# Substitutions in an antibody Fv modelled against an AlpA family regulator

Target, an AlpA family transcriptional regulator from Sutterellaceae: MDNTTLLMDQAAVAAFMGISVTTFKHRRYSDKTRFPKPVEGLSAKLYWKREDIRKYVDGLGYLTEAAGQQTTTEPKSA

Starting Fv, with heavy (HC) and light (LC) chains each numbered sequentially: VH: QVQLQESGPGLVQPSQSLSITCTVSGFSFSDRFYHWVRQSPGKGLEWLGVIADDDDTVYNAAFISRLSISKDNSKSQVFFKMNSLQTNDTAIYFCVRLDEDKGALAYWGQGTLVTVSA VL: DVLMTQTPLSLPVSLGDQASISCRSSQTLYRRGIPMYLEWYLQKPGQSPKLLIYKASNRFSGVPDRFSGSGSGTDFTLKISRVEAADLGVYYCFQSFHDPLTFGGGTKLEIK

Predicted complex (target, then binder):
């Protein structure tokens, strides 16, 4: 079964990522070159393929682990 | 210098609508995020909503039924409208621009006091 | 809504003291791969809030290095290594990790 049949609107993407809708919009803007593009031509309302969002989130985690760097700003205790 | 100036009515009677205009200067207005925040003695600082770079809006659920945010790029203005004001809506209302690179509410107007009184 | 609880409510200090202000969120602000969207603001009497710290630990432009933010998950701290008169006022934490975006109740930094 191809996961491309699963579509998420902004609220669903934000929930999938575990963040506010406001922060989802902000990340999409600030990380525009990497953030998955919405499905073209569907409607005025934006939708994303779940698999594309999953790959994006997984890529953030993989990059952090592989590079040995945090992509978050979580401070560590000194 | 980024400057935001709120212009509002000052005094409003209960059940009336509030309209505030935020005029933005010293920076490119378009494709930016503009937030509205209010401050009152009873509830402190409250986030009300945002108009995003693509003109889409996100509202605090507590206010969504009576709040509307819009903008006019040609005038470099953001508009805030709230209906059905009550006395507990008395507050200083701020227009705030997001610093996009830092993801933070960095640029605040001076605020405009709105008093709701019979 | 995510509750942001600040302690203490009032922090009397002498100039030159170190000050430490706590902010606790009712839900975690941590997820691997996502910045911790926690900010600190200072509001002086009659002024708008001014951004000090963003993403938990980063100083905003022009903020002196005596200000530092730390913490993770639900527990966050703002430290001022040497309080100056210009630092007096009310400090707020703020989160944009969860809907709706919420502020802490404030901590007043004041002389003795």
């Amino acid at each position: 079964m191809d996961n491309t049949t699963l579509l998420m609107d902004q609220a669903a993407v934000a929930a999938f990522m575990g963040i506010s809708v406001t922060t989802f919009k902000h990340r999409r803007y600030s990380d525009k070159t990497r953030f998955p593009k919405p499905v073209e031509g569907l409607s005025a309302k934006l939708y994303w393929k779940r698999e594309d969002i999953r790959k994006y989130v997984d890529g953030l985690g993989y990059l952090t682990e592989a590079a040995g760097q945090q992509t978050t700003t979580e401070p560590k205790s000194a | 210098q980024v400057q935001l100036q709120e212009s509002g009515p000052g005094l409003v009677q209960p059940s009336q609508s509030l309209s505030i205009t935020c005029t933005v200067s010293g920076f490119s207005f378009s494709d930016r995020f503009y937030h509205w925040v209010r401050q009152s003695p009873g509830k402190g600082l409250e986030w009300l909503g945002v108009i995003a770079d693509d003109d889409d809006t996100v509202y605090n659920a507590a206010f969504i039924s009576r709040l509307s945010i819009s903008k006019d790029n040609s005038k470099s203005q953001v508009f805030f409208k709230m209906n059905s004001l009550q006395t507990n809506d008395t507050a200083i209302y701020f227009c705030v621009r997001l610093d996009e690179d830092k993801g933070a509410l960095a640029y605040w107007g001076q605020g405009t006091l709105v008093t709701v009184s019979a | 809504d995510v509750l942001m609880t600040q302690t203490p409510l009032s922090l009397p200090v002498s100039l030159g003291d170190q000050a430490s202000i706590s902010c606790r969120s009712s839900q975690t602000l941590y997820r691997r791969g996502i910045p911790m969207y926690l900010e600190w603001y200072l509001q002086k009497p009659g002024q708008s809030p001014k951004l000090l710290i963003y993403k938990a630990s980063n100083r905003f432009s022009g903020v002196p290095d005596r200000f530092s933010g730390s913490g993770s998950g639900t527990d966050f701290t703002l430290k001022i290594s040497r309080v100056e008169a210009a630092d007096l006022g009310v400090y707020y934490c703020f989160q944009s990790f969860h809907d709706p975006l919420t502020f802490g109740g404030g901590t007043k930094l004041e002389i003795k």

All structures were predicted, and all outcomes were computed from the modelled interface rather than measured.

Variant 1. LC Arg32Asn, in CDR-L1, ranked about the same as the starting design and was not kept. Arginine had lain against target Gly61 and Glu65, forming a salt bridge with the latter. Asparagine made no lasting contact in a shifted pose, so the bridge appeared dispensable.

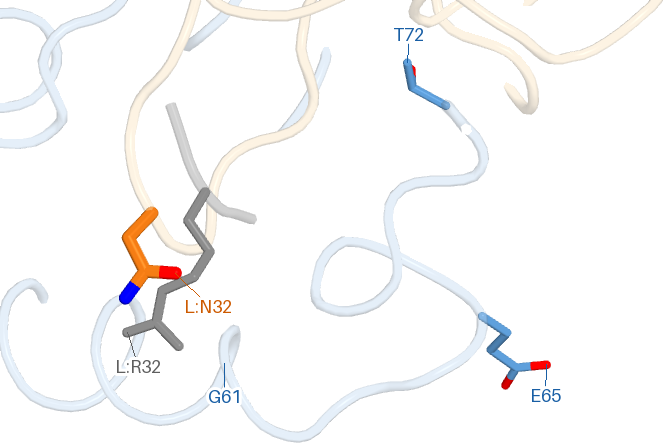
LC Arg32Asn near target Gly61, Glu65 and Thr72, with the old side chain gray, the new one orange and target residues blue. The close-ups each come from a single predicted structure, whose polar contacts are dashed; the discussion ignores those that don't recur across predictions.

Variant 2. HC Val58Tyr, in CDR-H2, ranked worse and was discarded. Valine had rested against target Val21 and Lys25. The variant could not be placed reliably on the target, perhaps because an aromatic ring was too large for that space.

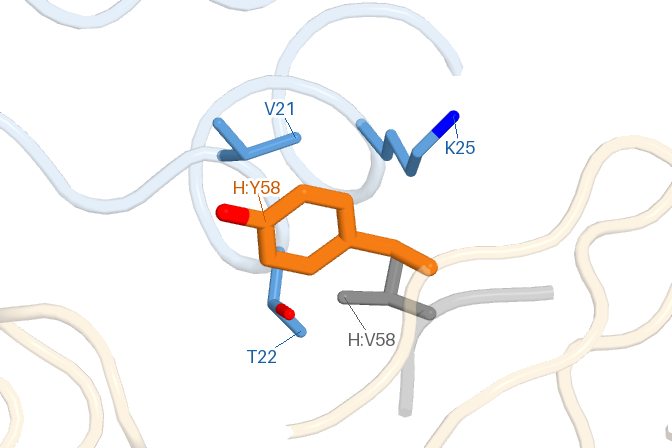
HC Val58Tyr with target Val21, Thr22 and Lys25.

Variant 3. LC Met36Asn, in CDR-L1, left the ranking essentially unchanged, and the starting design was retained. Methionine had no persistent target contact to lose, and asparagine only grazed Thr72 in the target's C-terminal tail.

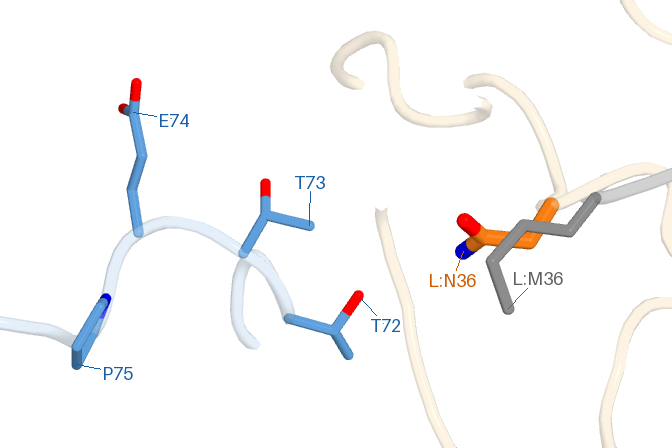
LC Met36Asn with target Thr72, Thr73, Glu74 and Pro75.

Variant 4. HC Asp53Pro, in CDR-H2, ranked better and became the best design so far. Both residues lay against target Tyr29, but the pose moved. HC Asp54 gained a hydrogen bond to Tyr29, the HC Asp31 backbone and HC Arg32 lost theirs, and HC Asp56 stopped packing against target Lys25. Proline may have suited the aromatic ring better than a carboxylate did, or stiffened the loop favorably.

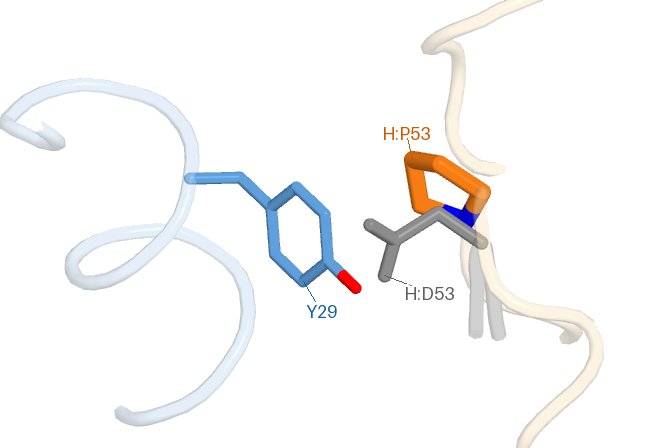
HC Asp53Pro with target Tyr29.

Variant 5. HC Asp54Val, at the next position, ranked far worse than the best design so far and was dropped. Valine could not reproduce the aspartate's hydrogen bond to target Tyr29 and found no stable contact as the pose shifted. Loss of that bond probably contributed, as might strain from a β-branched residue in the loop.

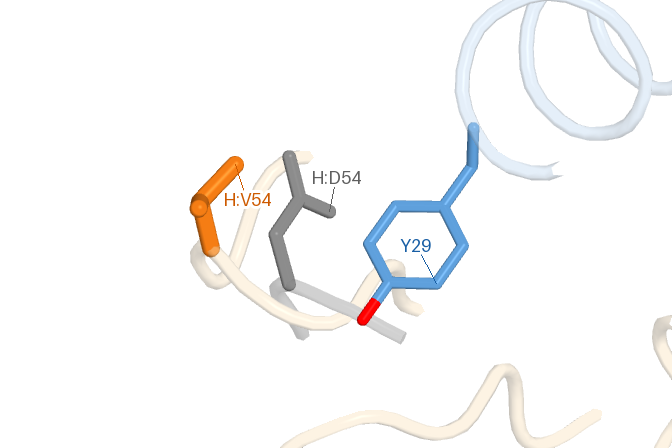
HC Asp54Val with target Tyr29.

Variant 6. With LC Gly33Asn, in CDR-L1, the design ranked better, and the substitution was carried forward. Glycine had only brushed target Leu60, whereas asparagine hydrogen-bonded to the backbone of target Val57 and lay against Val57 and Gly61. In the adjusted pose LC Ile34 also met Val57, although LC Lys55 approached the similarly charged target Arg27. The amide probably gave the loop a foothold on this helical stretch of the target.

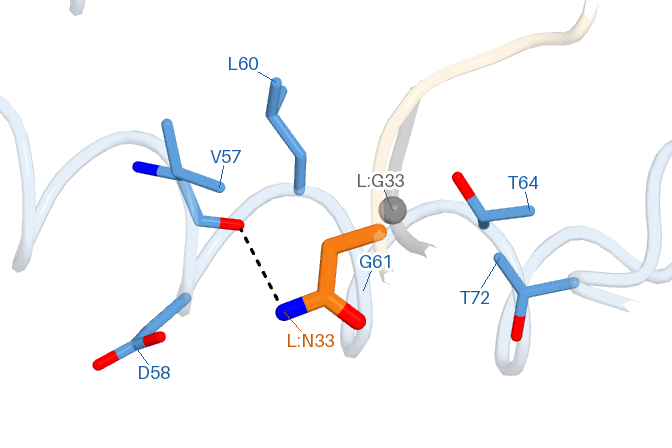
LC Gly33Asn with target Val57, Asp58, Leu60, Gly61, Thr64 and Thr72.

Variant 7. HC Val58Ala ranked worse, and valine was retained. Its packing against target Lys25 gave way to faint contact with Thr22 and Lys25. Taken with the tyrosine variant, this suggested a site suited to a medium-sized aliphatic side chain.

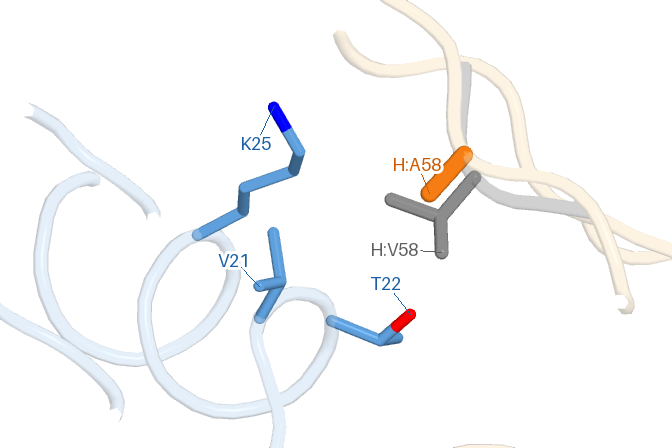
HC Val58Ala with target Val21, Thr22 and Lys25.

Variant 8. LC Ile34Leu, in CDR-L1, made no appreciable difference to the ranking and was not adopted. Isoleucine had pressed against target Val57, while leucine only skimmed Met17, Ile19, Leu60 and Tyr62. LC Arg32 gained a salt bridge with target Asp58 and LC Pro35 met target Tyr62, which may have offset the looser fit.

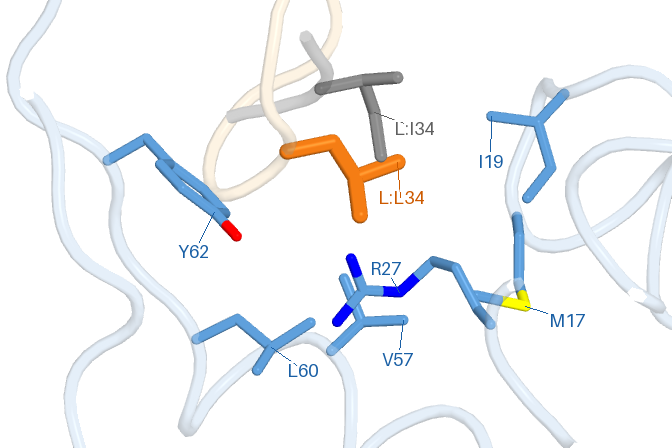
LC Ile34Leu with target Met17, Ile19, Arg27, Val57, Leu60 and Tyr62.

Variant 9. LC Arg31Lys, also in CDR-L1, ranked level with the best design so far, which was retained. Arginine had hydrogen-bonded to the backbone of target Phe16 and lain against Gly18. Lysine kept the charge but only grazed Phe16, Met17 and Gly18, so the bond seemed to contribute little.

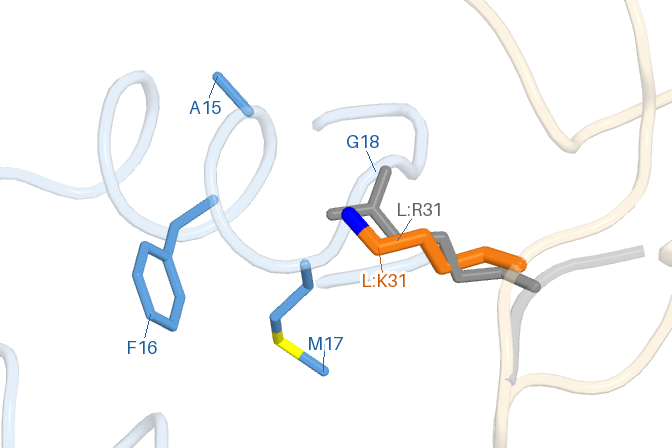
LC Arg31Lys with target Ala15, Phe16, Met17 and Gly18.

Variant 10. The ranking hardly moved with LC Arg32Pro, which was set aside. Both residues made only marginal contact with target Val57. As with asparagine earlier, the position appeared indifferent to the loss of its charge.

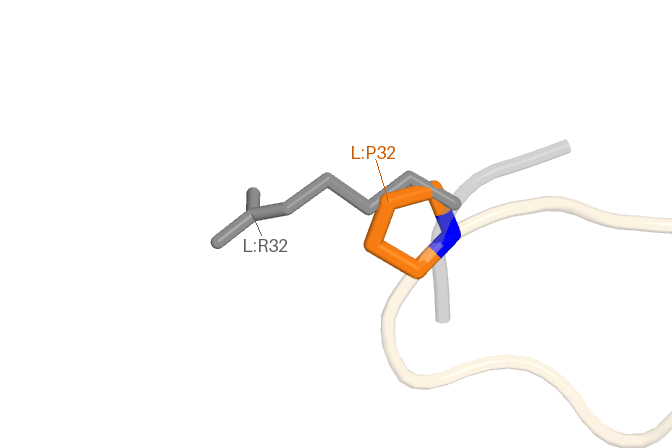
LC Arg32Pro, with no target residue close enough to be drawn.

Variant 11. LC Asn58Ile in CDR-L2, combined with LC Ser96Trp in CDR-L3, ranked far worse, and neither was kept. LC position 58 had no sustained target contact before or after. Tryptophan preserved the serine's backbone hydrogen bonds to target Ser20 and Thr23 and added packing against Thr23 and His26. The pose shifted, and HC His35 lost its hydrogen bond to His26. New contacts from HC Asp54 to target Tyr29, HC Glu100 to His26 and LC Arg31 to target Met17 did not compensate, nor did the separation of LC Lys55 from target Arg27. The indole may have crowded the center of the interface, but neither substitution was tested alone.

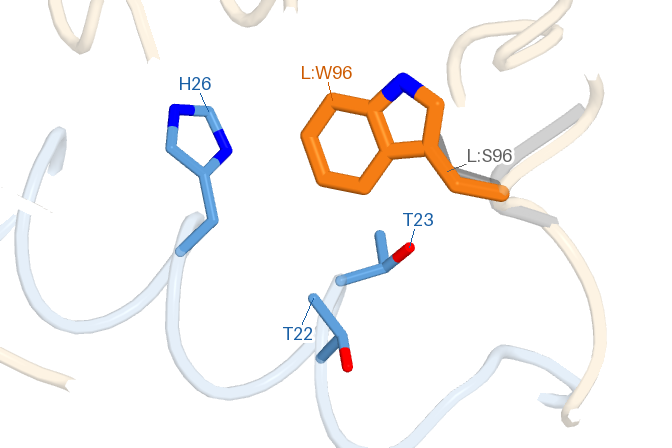
LC Ser96Trp with target Thr22, Thr23 and His26.

Variant 12. LC Tyr30Thr, in CDR-L1, ranked about the same and was not taken forward. Tyrosine had lacked a consistent contact, whereas threonine lay against target Thr64 in a shifted pose. LC Asn33 gained a backbone-to-backbone hydrogen bond with target Tyr62 but left Gly61, and LC Pro35 also met Tyr62. The loop appeared to have exchanged contacts without net benefit.

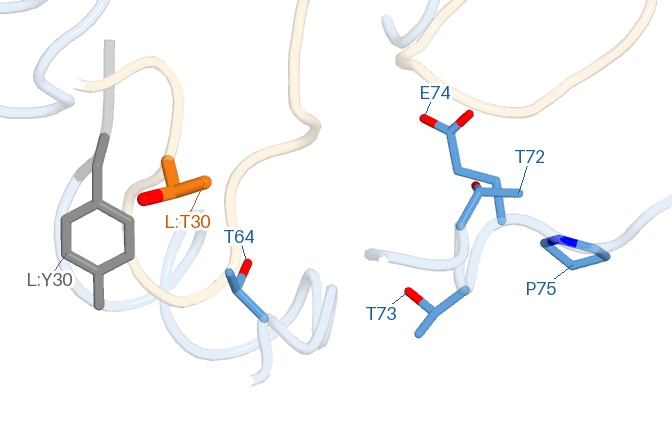
LC Tyr30Thr with target Thr64, Thr72, Thr73, Glu74 and Pro75.

Variant 13. HC Phe33Lys, in CDR-H1, ranked far worse and was rejected. The phenyl ring had nestled against target Lys25, His26 and Tyr29, and with lysine no dependable binding arrangement was predicted. The substitution probably removed a central packing surface while placing a positive charge beside Lys25.

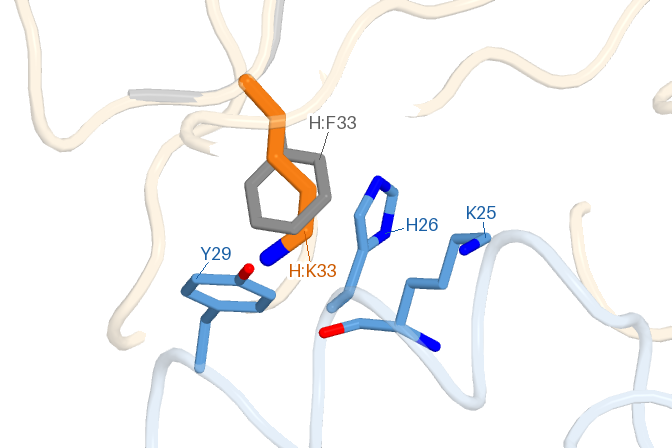
HC Phe33Lys laid onto the earlier design's pose, with target Lys25, His26 and Tyr29.

Variant 14. HC His35Gln, also in CDR-H1, ranked worse, so histidine stayed. Its hydrogen bond to target His26 disappeared, the pose moved, and glutamine formed no lasting contact. Although an amide can also hydrogen-bond, the rigid imidazole probably supplied a geometry that the flexible side chain could not hold.

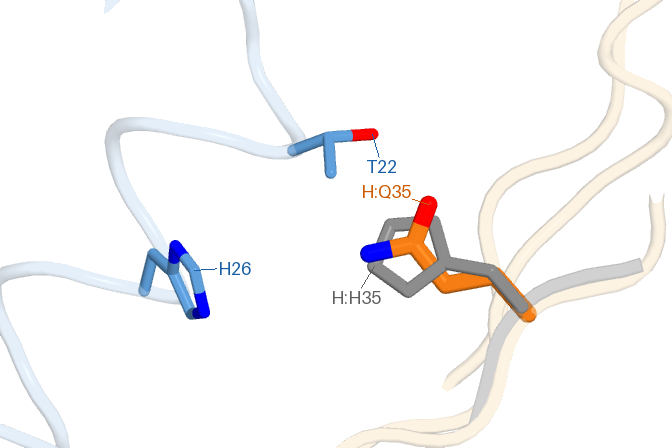
HC His35Gln with target Thr22 and His26.

Variant 15. LC Tyr30Ser ranked neither better nor worse and was not kept. Neither residue engaged the target consistently, and the shifted pose cost LC Asn33 its packing against target Gly61. Like the threonine variant, this suggested that the ring was unimportant here.

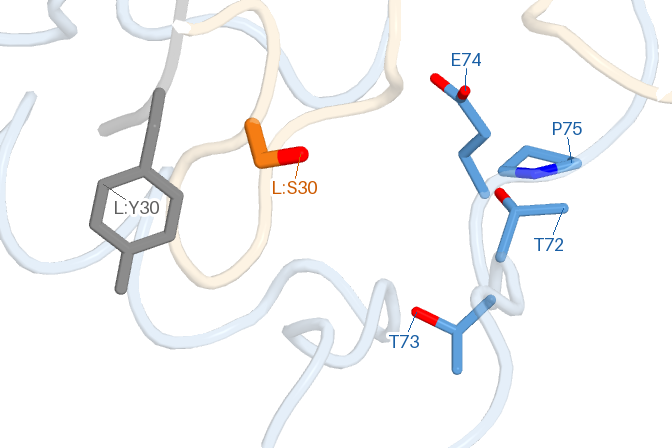
LC Tyr30Ser with target Thr72, Thr73, Glu74 and Pro75.

Variant 16. LC Met36Tyr produced no real change in ranking, and methionine was retained. Slight contact with target Gln70 was replaced by packing against Thr72. LC Tyr37 settled against target Arg27 and LC Ser96 gained a hydrogen bond to target Thr23, while LC Ile34 left target Val57. As with asparagine at this position, reaching the target's tail seemed to bring little.

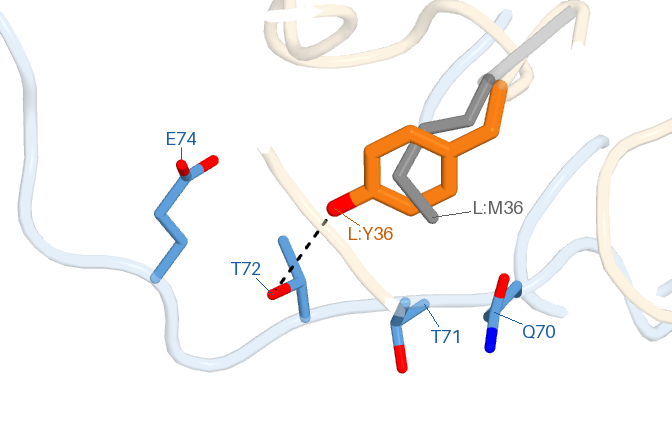
LC Met36Tyr with target Gln70, Thr71, Thr72 and Glu74.

Variant 17. HC Glu100Thr and HC Gly103Ile, made together in CDR-H3, ranked better and gave a new best design so far. Glutamate had only brushed target Ser30, whereas threonine lay against it and formed a backbone hydrogen bond to it. Glycine had made no stable contact, but isoleucine covered target His26, Arg27 and Ser30. As the pose shifted, LC Tyr37 packed against Arg27 and LC Lys55 moved away from that like charge. The HC Asp54 bond to target Tyr29 and the LC Ile34 contact with target Val57 were lost, so neither was indispensable in this setting. Fuller coverage of the target helix probably explained the gain, although it could not be assigned to either substitution alone.

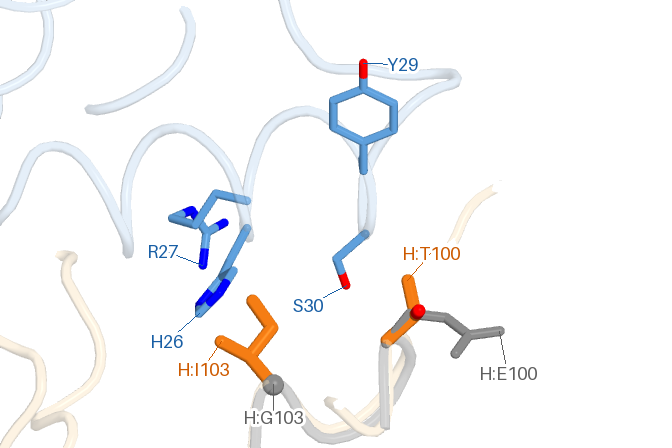
HC Glu100Thr and HC Gly103Ile with target His26, Arg27, Tyr29 and Ser30.

Variant 18. LC Asp99Glu, in CDR-L3, ranked on a par with the best design so far and was not adopted. Both acids lay against target Ser20 and hydrogen-bonded to the backbone of Val21. The longer glutamate also bonded to the backbone and side chain of target Thr22. These additions did not explain the unchanged ranking.

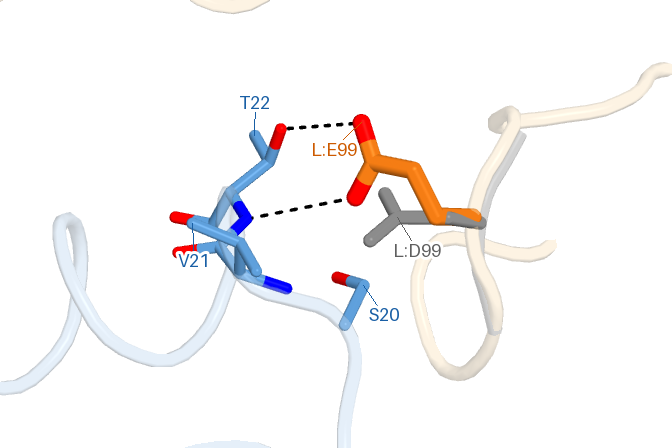
LC Asp99Glu with target Ser20, Val21 and Thr22.

The best design overall was variant 17, which carried HC Asp53Pro, HC Glu100Thr, HC Gly103Ile and LC Gly33Asn. It ranked far better than the starting design, and its interface was predicted with confidence.

Final sequence: VH: QVQLQESGPGLVQPSQSLSITCTVSGFSFSDRFYHWVRQSPGKGLEWLGVIAPDDDTVYNAAFISRLSISKDNSKSQVFFKMNSLQTNDTAIYFCVRLDTDKIALAYWGQGTLVTVSA VL: DVLMTQTPLSLPVSLGDQASISCRSSQTLYRRNIPMYLEWYLQKPGQSPKLLIYKASNRFSGVPDRFSGSGSGTDFTLKISRVEAADLGVYYCFQSFHDPLTFGGGTKLEIK

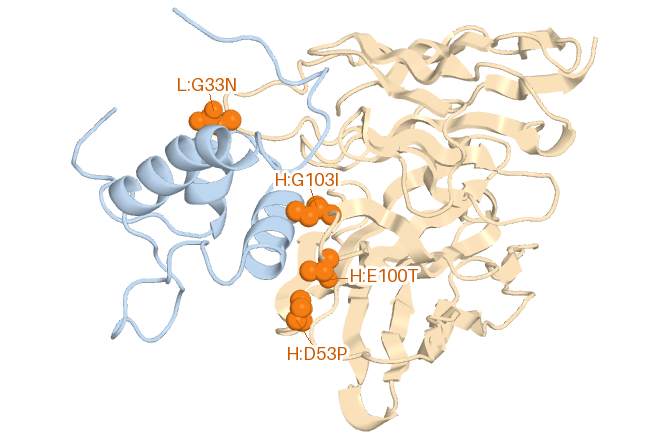
The final complex, with the target pale blue, the binder pale orange and the side chains that differ from the start as orange spheres.

Overall, the predictions favored close coverage of the target's helical surface from Val21 to Ser30. The preferred residues were an aromatic ring at HC 33 against target Lys25, His26 and Tyr29, histidine at HC 35 bonded to His26, proline at HC 53 against Tyr29, and a medium-sized aliphatic side chain at HC 58 against Lys25. Threonine at HC 100 and isoleucine at HC 103 were favored as a pair around Ser30. A second patch, from target Val57 to Gly61, favored an amide at LC 33 able to bond to the backbone. The modelled interface also relied on contacts whose residues were never varied, including HC Asp56 with target Gln10 and Lys25, LC Tyr37 with Thr23 and Arg27, and LC Phe97 with Ile19 and Ser20.

The predictions disfavored lysine at HC 33, glutamine at HC 35, valine in place of HC Asp54, a much larger or smaller residue at HC 58, and LC Trp96 combined with LC Ile58. The substitutions tried at LC 30, 31, 32, 34, 36 and 99 were tolerated, but the contacts they added, including those with the target's tail, brought no predicted advantage.